Mutating a nanobody against a TfoX N-terminal domain protein

The target, a TfoX N-terminal domain-containing protein or one domain of it: MAPAVYNPGHKAVLDDLLLALPGVEPGKMFGYPAYYVKGKLFACVYENGVGIKVPAAMAAKRAGQPGITWFVPLGRRQMKEWIRIDRDTSEEYRNDKEIFSAAIAYVSTLAK

The starting nanobody: QVQLVESGGGSVQAGGSLRLSCAASGYTLSDAAVGWFRQAPGKEREGVAALFEELGYTYYADSVKGRFTVSLDNAKNTVYLQMNSLKPEDTALYYCAATAPGSSNSGPFSGYDYWGQGTQVTVSA

Predicted structure:
Amino acid sequence: MAPAVYNPGHKAVLDDLLLALPGVEPGKMFGYPAYYVKGKLFACVYENGVGIKVPAAMAAKRAGQPGITWFVPLGRRQMKEWIRIDRDTSEEYRNDKEIFSAAIAYVSTLAK
Amino acid sequence: QVQLVESGGGSVQAGGSLRLSCAASGYTLSDAAVGWFRQAPGKEREGVAALFEELGYTYYADSVKGRFTVSLDNAKNTVYLQMNSLKPEDTALYYCAATAPGSSNSGPFSGYDYWGQGTQVTVSA
């Protein structure tokens, strides 16, 4: 079985940024670093980017902005609520706090 | 109270097909990794297929690749294992399993918290 490939620097920054927030728990899903709120996945570190679950309207608005595309893990299935954010350096994800906050707020409202 | 209940097992001749079902209650399977495992007499339990529906991830053991398909029906909160081209070596007790919310697994067949009781599949030559 091939191991999950992800950027450890991105994981380090997201750990620092997200795990200090109330209710956010870390994990791994099939070896990829994962971040949960109320047991629901809202973000993951994947290859050289970060996947984030946001409302479909926000995903549609943000897809195509610099560094932001639809998240298509394994190249197979586009999901209307998942975007991928690529940044040149890991520290630049600290500038994406509003997107992460929106993801956490959105996912926190979903039924368990 | 989380429950996973398997069904659909039975006896079939080699080359035949079966579809296993695993209905979940007390838990939303689309929020979890879900796996199918099997244990033949005298052997260790092994992973067969795994799914994380939220991201569309699937994984299959090499021995079943191309023959078995895992899927989830969100409306019925039920995961399926479609088994085609069955061989005598597929004879085993088949279990479904799921991770707890927010749990961690380093690969598709580890870290499972909830288990069904199993359904028998017997494939005759």
């Amino acid at each position: 079985m091939a191991p999950a490939v992800y950027n450890p620097g991105h994981k380090a920054v997201l750990d620092d940024l997200l795990l200090a927030l109330p209710g956010v728990e870390p994990g791994k899903m099939f070896g990829y670093p994962a971040y949960y709120v109320k047991g629901k996945l809202f973000a993951c570190v994947y290859e050289n980017g970060v996947g984030i679950k946001v409302p479909a309207a926000m995903a549609a608005k943000r897809a195509g902005q610099p560094g932001i595309t639809w998240f298509v893990p394994l190249g197979r299935r586009q999901m209307k609520e998942w975007i991928r954010i690529d940044r040149d350096t890991s520290e630049e994800y600290r500038n994406d706090k509003e997107i992460f906050s929106a993801a956490i707020a959105y996912v926190s409202t979903l039924a368990k | 109270q989380v429950q996973l209940v398997e069904s659909g097992g039975g006896s079939v001749q080699a080359g035949g097909s079966l579809r296993l079902s695993c209905a979940a209650s007390g838990y939303t399977l689309s929020d979890a990794a879900v796996g199918w495992f099997r244990q033949a007499p005298g052997k260790e339990r092994e992973g067969v297929a795994a799914l994380f529906e939220e991201l569309g991830y699937t994984y299959y053991a090499d021995s079943v690749k191309g023959r078995f398909t895992v899927s989830l029906d969100n409306a019925k909160n039920t995961v399926y294992l479609q088994m085609n081209s069955l061989k005598p070596e597929d004879t085993a007790l088949y279990y479904c399993a799921a991770t707890a919310p927010g749990s961690s697994n380093s690969g598709p067949f580890s870290g499972y918290d909830y288990w069904g009781q199993g359904t028998q599949v017997t494939v005759s030559a």

The site spans several target strands and loops. Target F30 is surrounded by residues from all three nanobody CDRs. CDR2 also covers target L41, F71, P73, L74 and W82 and pairs with K53, while CDR3 hydrogen bonds to the backbone around target K28 and CDR1 reaches target K40.

All structures and outcomes here come from computer predictions of the interface, not from measurements. Each mutant is compared with the parent sequence, the best design up to that point. Mutations are always in the nanobody, and numbering runs sequentially along each chain rather than by an antibody scheme.

1. What happens with E54D, L55M and Y57W in CDR2, plus G102S in CDR3? Prediction: Binding improves, and this mutant becomes the parent sequence. D54 keeps the salt bridge to target K53. M55 adds target C44 to its hydrophobic neighbors, and the broader ring of W57 reaches target M29 while holding F30, Y32, Y46, P73 and L74. Where glycine hardly met the target, S102 hydrogen bonds to its E25 and rests against Y36. Fuller packing and the new bond may both contribute.

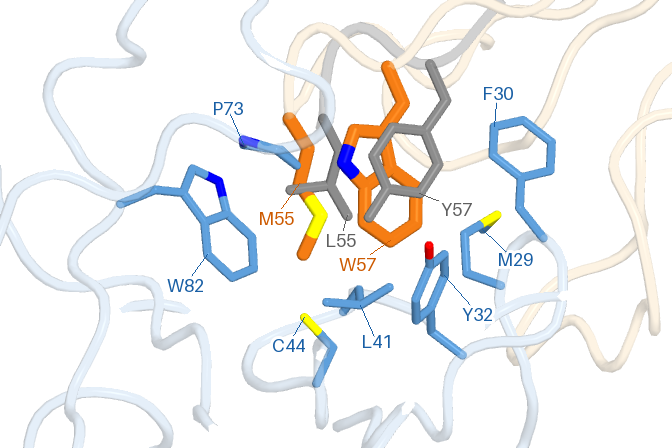
Y57W and L55M near target M29, F30, C44 and W82, with old side chains gray, new ones orange and target residues blue. The close-ups each come from a single predicted structure, whose polar contacts are dashed; the description keeps to bonds found in a majority of the models.

2. How do G56H, Y59D and Y112P fare? Prediction: The mutant ranks far worse, with no reliable placement on the target. In the parent sequence, G56 skirts target R76, R77 and M79, Y59 lies against target M1, F30 and L74, and nanobody Y112 grazes target F30. Aspartate would put a charge on a hydrophobic patch, though a crowded histidine or a proline that distorts CDR3 could also be responsible.

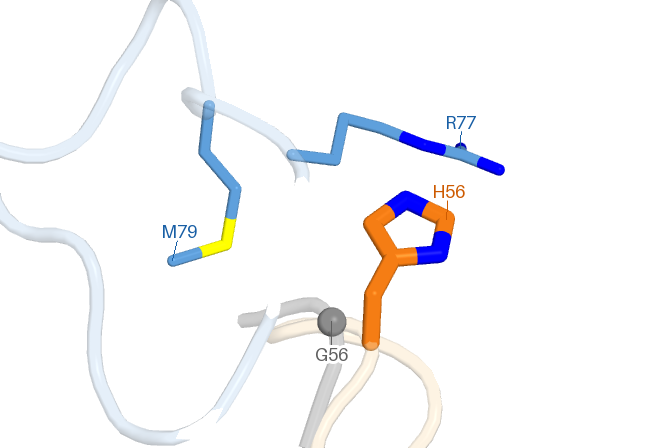
G56H beside target R77 and M79.

3. What about A33N in CDR1 with D54Q in CDR2? Prediction: Affinity falls sharply, and the nanobody shifts on the target. N33 hydrogen bonds to the target backbone at K28 and F30, and Q54 does so at G39 and L41. But neutral glutamine gives up the salt bridge to target K53, and those from nanobody D31 to target K40 and nanobody E53 to target R77 also disappear. The new bonds apparently cannot make up for the old arrangement.

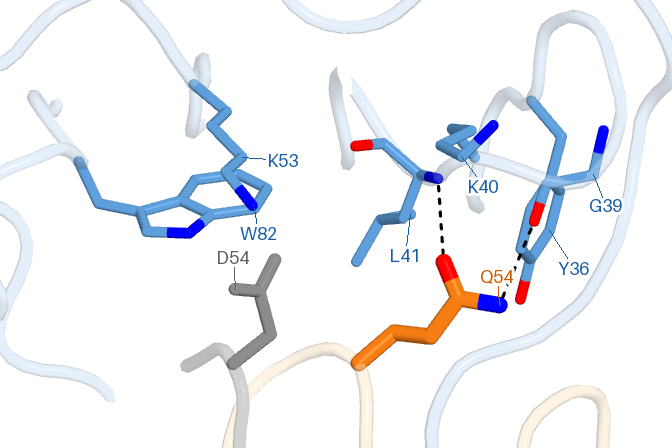
D54Q among target G39, L41, K53 and W82.

4. What do D31K, Y59H, S103A and N105S do together? Prediction: They impair binding severely, leaving no dependable model of the complex. Nanobody D31 pairs with target K40, so lysine there could turn attraction into repulsion. Histidine offers less hydrophobic surface than Y59, and serine may be too short to copy the side-chain bond from N105 to the backbone of target F30. S103 bonds to target Y36 through its backbone, which alanine retains.

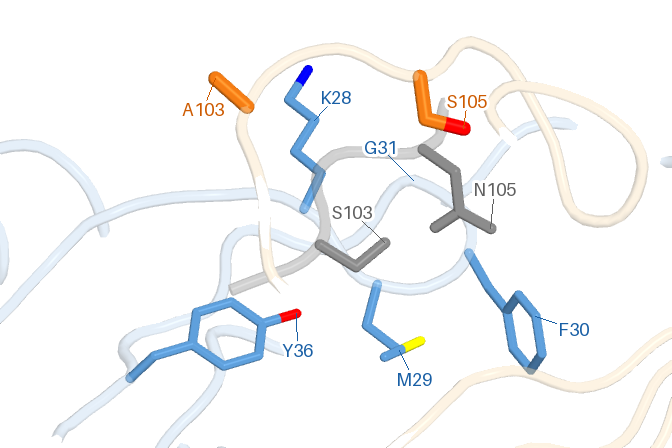
N105S and S103A overlaid on the parent pose, near target K28, F30, G31 and Y36.

5. How does CDR2 respond to F52M, W57R and Y59R? Prediction: This mutant comes out far behind, and its position on the target is uncertain. All three parent residues are aromatic and touch target F30, with W57 and Y59 also covering target L74. Two arginines would bring positive charge onto this greasy surface, close to target R76, which is a plausible reason for the loss.

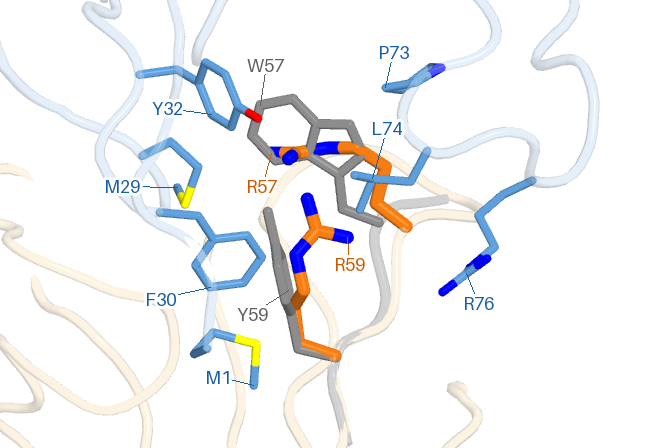
W57R and Y59R overlaid on the parent pose, near target F30, Y32, L74 and R76.

6. Where do L51F and S102Q leave the design? Prediction: It ranks worse. Like the leucine it replaces, F51 only brushes target F30. The longer Q102 lies against target E25, Y36 and G39 but loses serine's hydrogen bond to E25, and neighboring S103 loses its backbone bond to target Y36. This suggests that a short hydroxyl side chain fits better, although L51F could be acting within the nanobody.

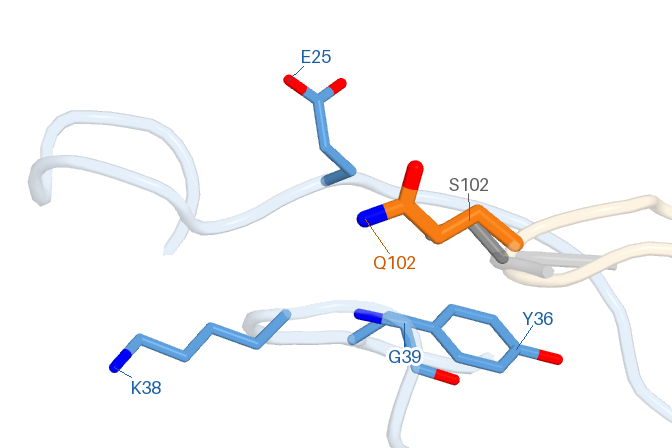
S102Q beside target E25, Y36 and G39.

7. What is the effect of A50I, F52L and S106E? Prediction: Affinity drops steeply, and no convincing bound arrangement emerges. A50 sits directly against target F30, where branched isoleucine may not have room. Leucine would reshape the contact that F52 makes with target M29, F30 and L41, and glutamate adds bulk and charge where S106 grazes target F30 and G31.

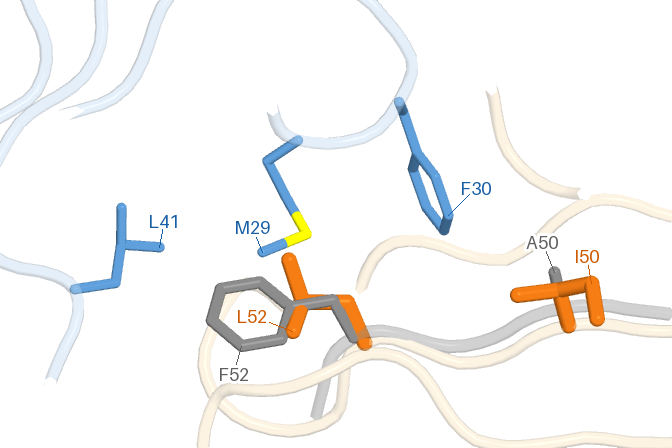
F52L and A50I beside target M29, F30 and L41.

8. What follows from S104N and G111D in CDR3? Prediction: The mutant comes out ahead and takes over as the parent sequence. N104 stays against target G27, as serine did, and now bonds to the backbone of target K28 through both its own backbone and its side chain. An amide is well suited to exposed peptide groups. Position 111 has no lasting target contact before or after, so N104 is the likelier contributor, though it is not tested alone.

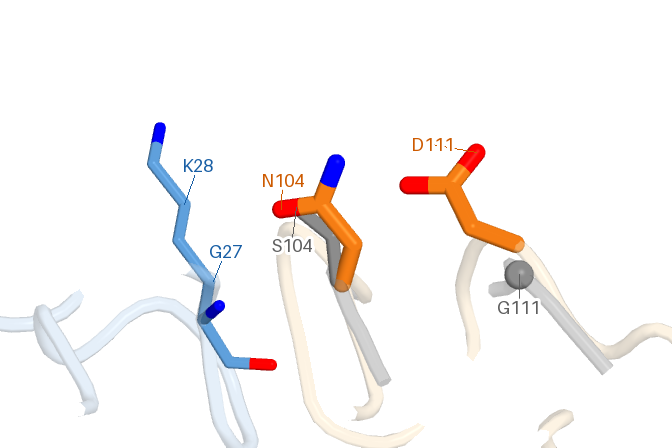
S104N and G111D, shown with target G27 and K28.

9. How do F52Y, Y59E, N104S and Y112N compare? Prediction: Affinity is much lower. Y52 loses touch with target M29, and both E59 and nanobody N112 lose target F30. S104 keeps the backbone-to-backbone bond with target K28 but not the side-chain one. Nearby, S102 lets go of target E25, and S103 loses its bonds to target K28 and Y36. The interface seems to loosen in both CDR2 and CDR3.

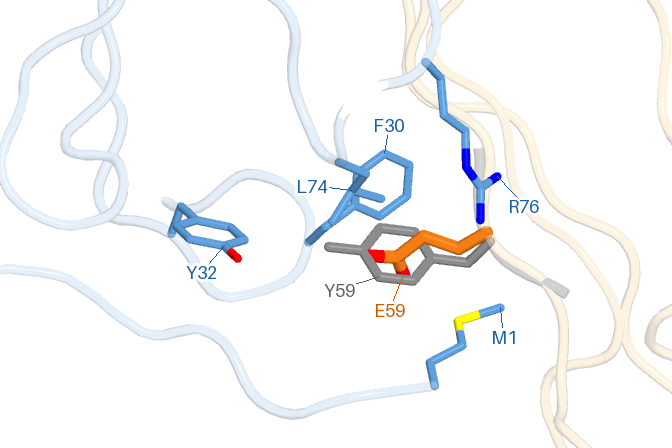
Y59E near target M1, F30 and L74.

10. What comes of N105L and F109K? Prediction: Binding is badly impaired, and the nanobody finds no well-defined position. N105 makes backbone bonds with target K28 and G31, and its side chain bonds to the backbone of target F30. Leucine is similar in size but has no amide for that last bond. Lysine, meanwhile, replaces the ring that F109 sets against target M1. Either loss could unsettle CDR3.

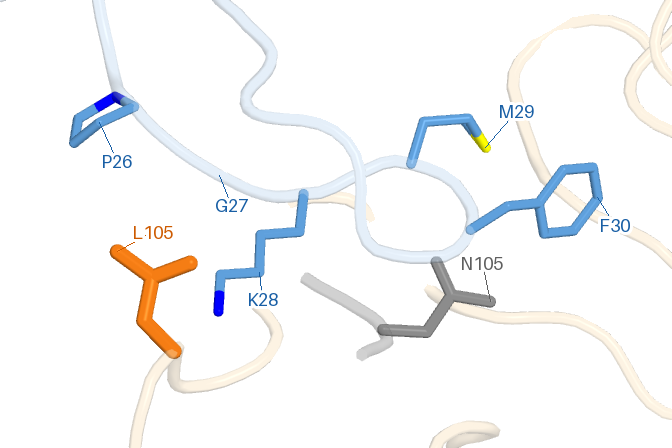
N105L overlaid on the parent pose, beside target K28, M29 and F30.

11. What happens with D31M, F52N and S110A, one in each CDR? Prediction: Affinity rises, and all three carry forward into the parent sequence. M31 trades the salt bridge with target K40 for packing against K40 and K53, whose long hydrocarbon stems can suit methionine. N52 keeps target M29 and F30 but leaves L41, and position 110 stays clear of the target. Nanobody T28 gains a hydrogen bond to the backbone of target K112, and D54 gains one to target W82 while nearing the like-charged E81. In this combination, neither the acid at 31 nor the ring at 52 is needed.

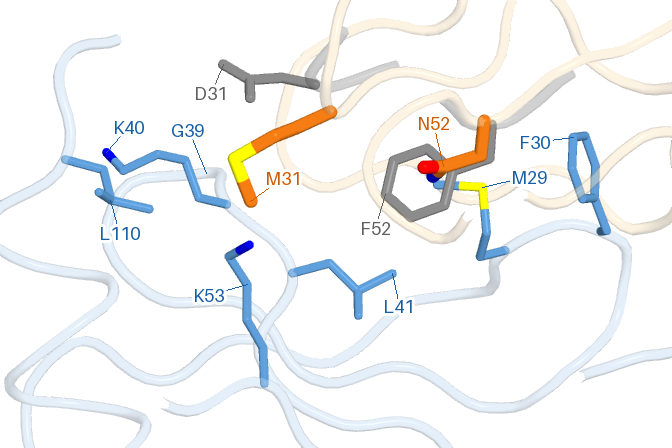
D31M and F52N among target M29, F30, K40, L41 and K53.

12. How do L51F, Y59L, S102P and Y112E perform? Prediction: They rank far worse, without a trustworthy model of the complex. Proline has neither the hydroxyl nor the backbone NH of S102, which now bonds to target E25 and the backbone of G39. Leucine may cover target M1, F30 and L74 less fully than Y59. Nanobody L51 and Y112 have only glancing contact with the target, so any effect there may be indirect.

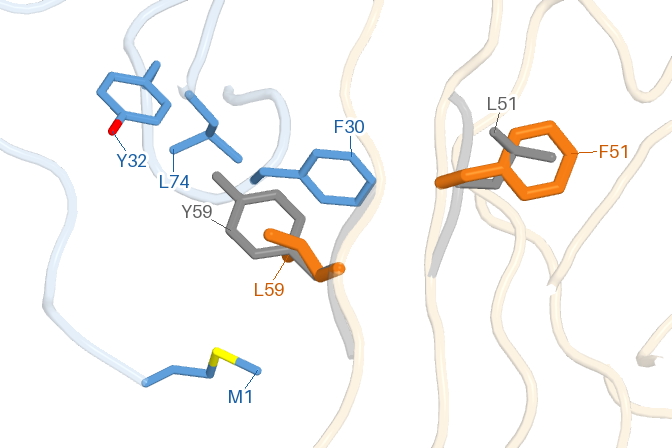
Y59L and L51F overlaid on the parent pose, near target M1, F30 and L74.

13. What about L51Y, D54Y, T58D and F109R? Prediction: The mutant falls far behind and cannot be placed with any certainty. Tyrosine at 54 removes the charge that pairs with target K53 and adds a large ring beside target W82. As with D54Q, a poor result accompanies the loss of this acid, but again other mutations are present. Arginine replaces the hydrophobic contact of F109 with target M1, while L51 and T58 are peripheral.

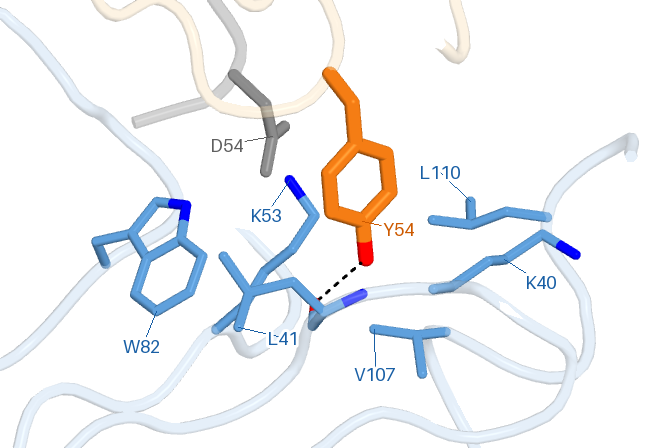
D54Y among target K40, L41, K53 and W82.

14. How does the design take A50W, G56Y, S102F and F109R? Prediction: Affinity is far lower, with the binding mode unresolved. Three small residues become large aromatics: A50 against target F30, G56 near target R77, and S102 beside target E25 and Y36. Crowding is a likely cause. F102 also cannot make serine's side-chain hydrogen bond, and R109 again puts a charge by target M1.

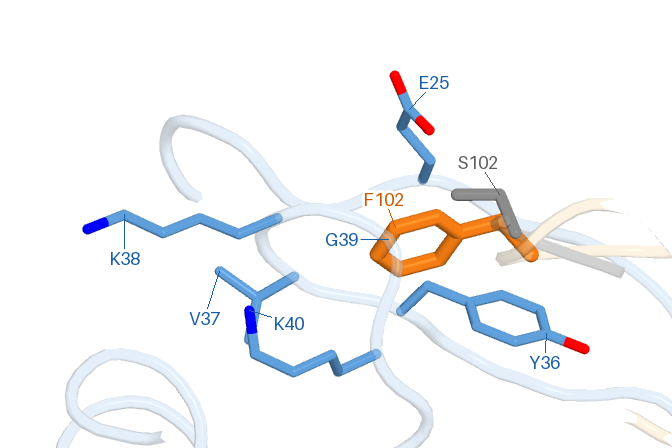
S102F overlaid on the parent pose, near target E25, Y36 and G39.

15. What do W57Y and N104D do? Prediction: They strongly impair binding, and no reliable complex forms in the model. Tyrosine is smaller than W57, which now spans target F30, Y32, Y46, F71, P73 and L74. Yet the starting design docks with Y57, so suspicion also falls on D104. Unlike asparagine or serine, a charged aspartate side chain cannot donate a hydrogen bond to the backbone of target K28.

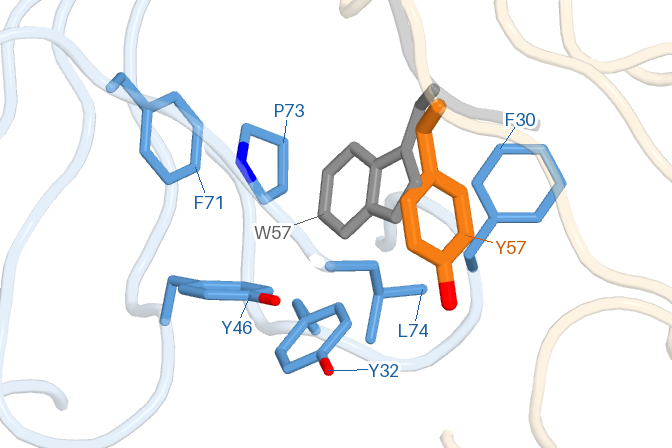
W57Y among target F30, Y32, Y46, F71, P73 and L74.

16. How do G56W and N104T turn out? Prediction: The mutant ranks far worse, and its placement is in doubt. G56 only skims target R76, R77 and M79, but that need not mean there is room for tryptophan, and glycine may allow a turn that CDR2 needs. Branched threonine may also miss the bond that the N104 amide makes to the backbone of target K28.

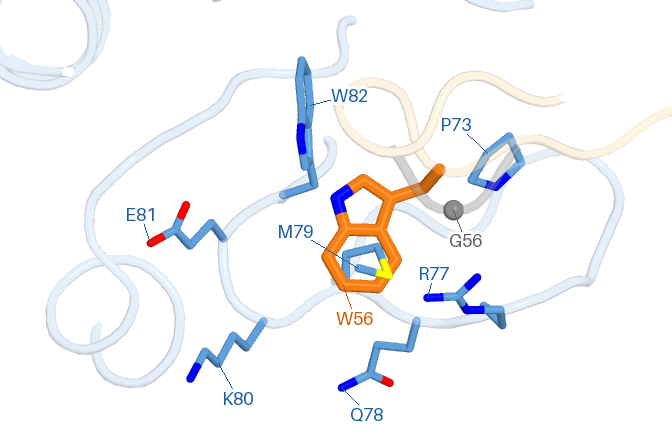
G56W overlaid on the parent pose, near target R77, M79 and W82.

17. What is the result of S102D, S103G, N104D and G107S in CDR3? Prediction: Affinity falls a long way, with no credible bound structure. D102 would face the like-charged target E25, and D104 again lacks a side-chain donor for the backbone of target K28. Glycine could loosen the loop where S103 holds target K28 and Y36, while serine adds a side chain where G107 passes target F30 and G31.

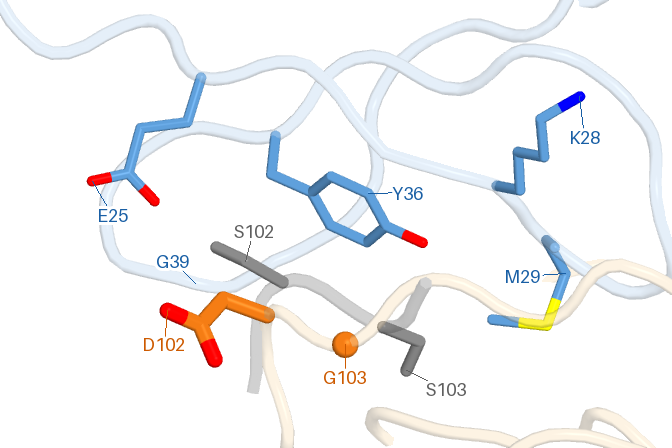
S102D and S103G overlaid on the parent pose, near target E25, K28 and Y36.

The best design overall is mutant 11, which carries D31M, F52N, E54D, L55M, Y57W, G102S, S104N, S110A and G111D. Its predicted affinity is far higher than that of the starting nanobody, and its interface is modelled with confidence.

Its sequence: QVQLVESGGGSVQAGGSLRLSCAASGYTLSMAAVGWFRQAPGKEREGVAALNEDMGWTYYADSVKGRFTVSLDNAKNTVYLQMNSLKPEDTALYYCAATAPSSNNSGPFADYDYWGQGTQVTVSA

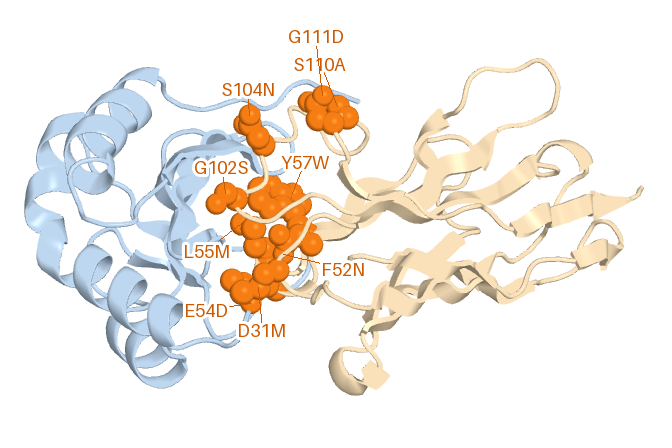
The final complex, with the target pale blue, the nanobody pale orange and side chains that differ from the start as orange spheres.

So what does this target want? The predictions favor hydrophobic cover for the surface around its F30, F71 and L74, supplied by nanobody M55, W57 and Y59, with small alanines at 33 and 50 against target F30 and F109 against target M1. They favor an acid at nanobody 54 for target K53, with nanobody E53 facing target R77. Methionine at 31 and asparagine at 52 work in combination. In CDR3, they favor compact, neutral, polar side chains: S102 for target E25, S103 for target Y36, and N104 and N105 for the target backbone from K28 to G31.

The predictions disfavor charges at nanobody 57, 59 and 109, bulk at 50, 56 and 102, loss of the acid at 54, and acids at 102 or 104. Every mutant changes several residues at once, so these preferences are inferences from patterns rather than isolated effects.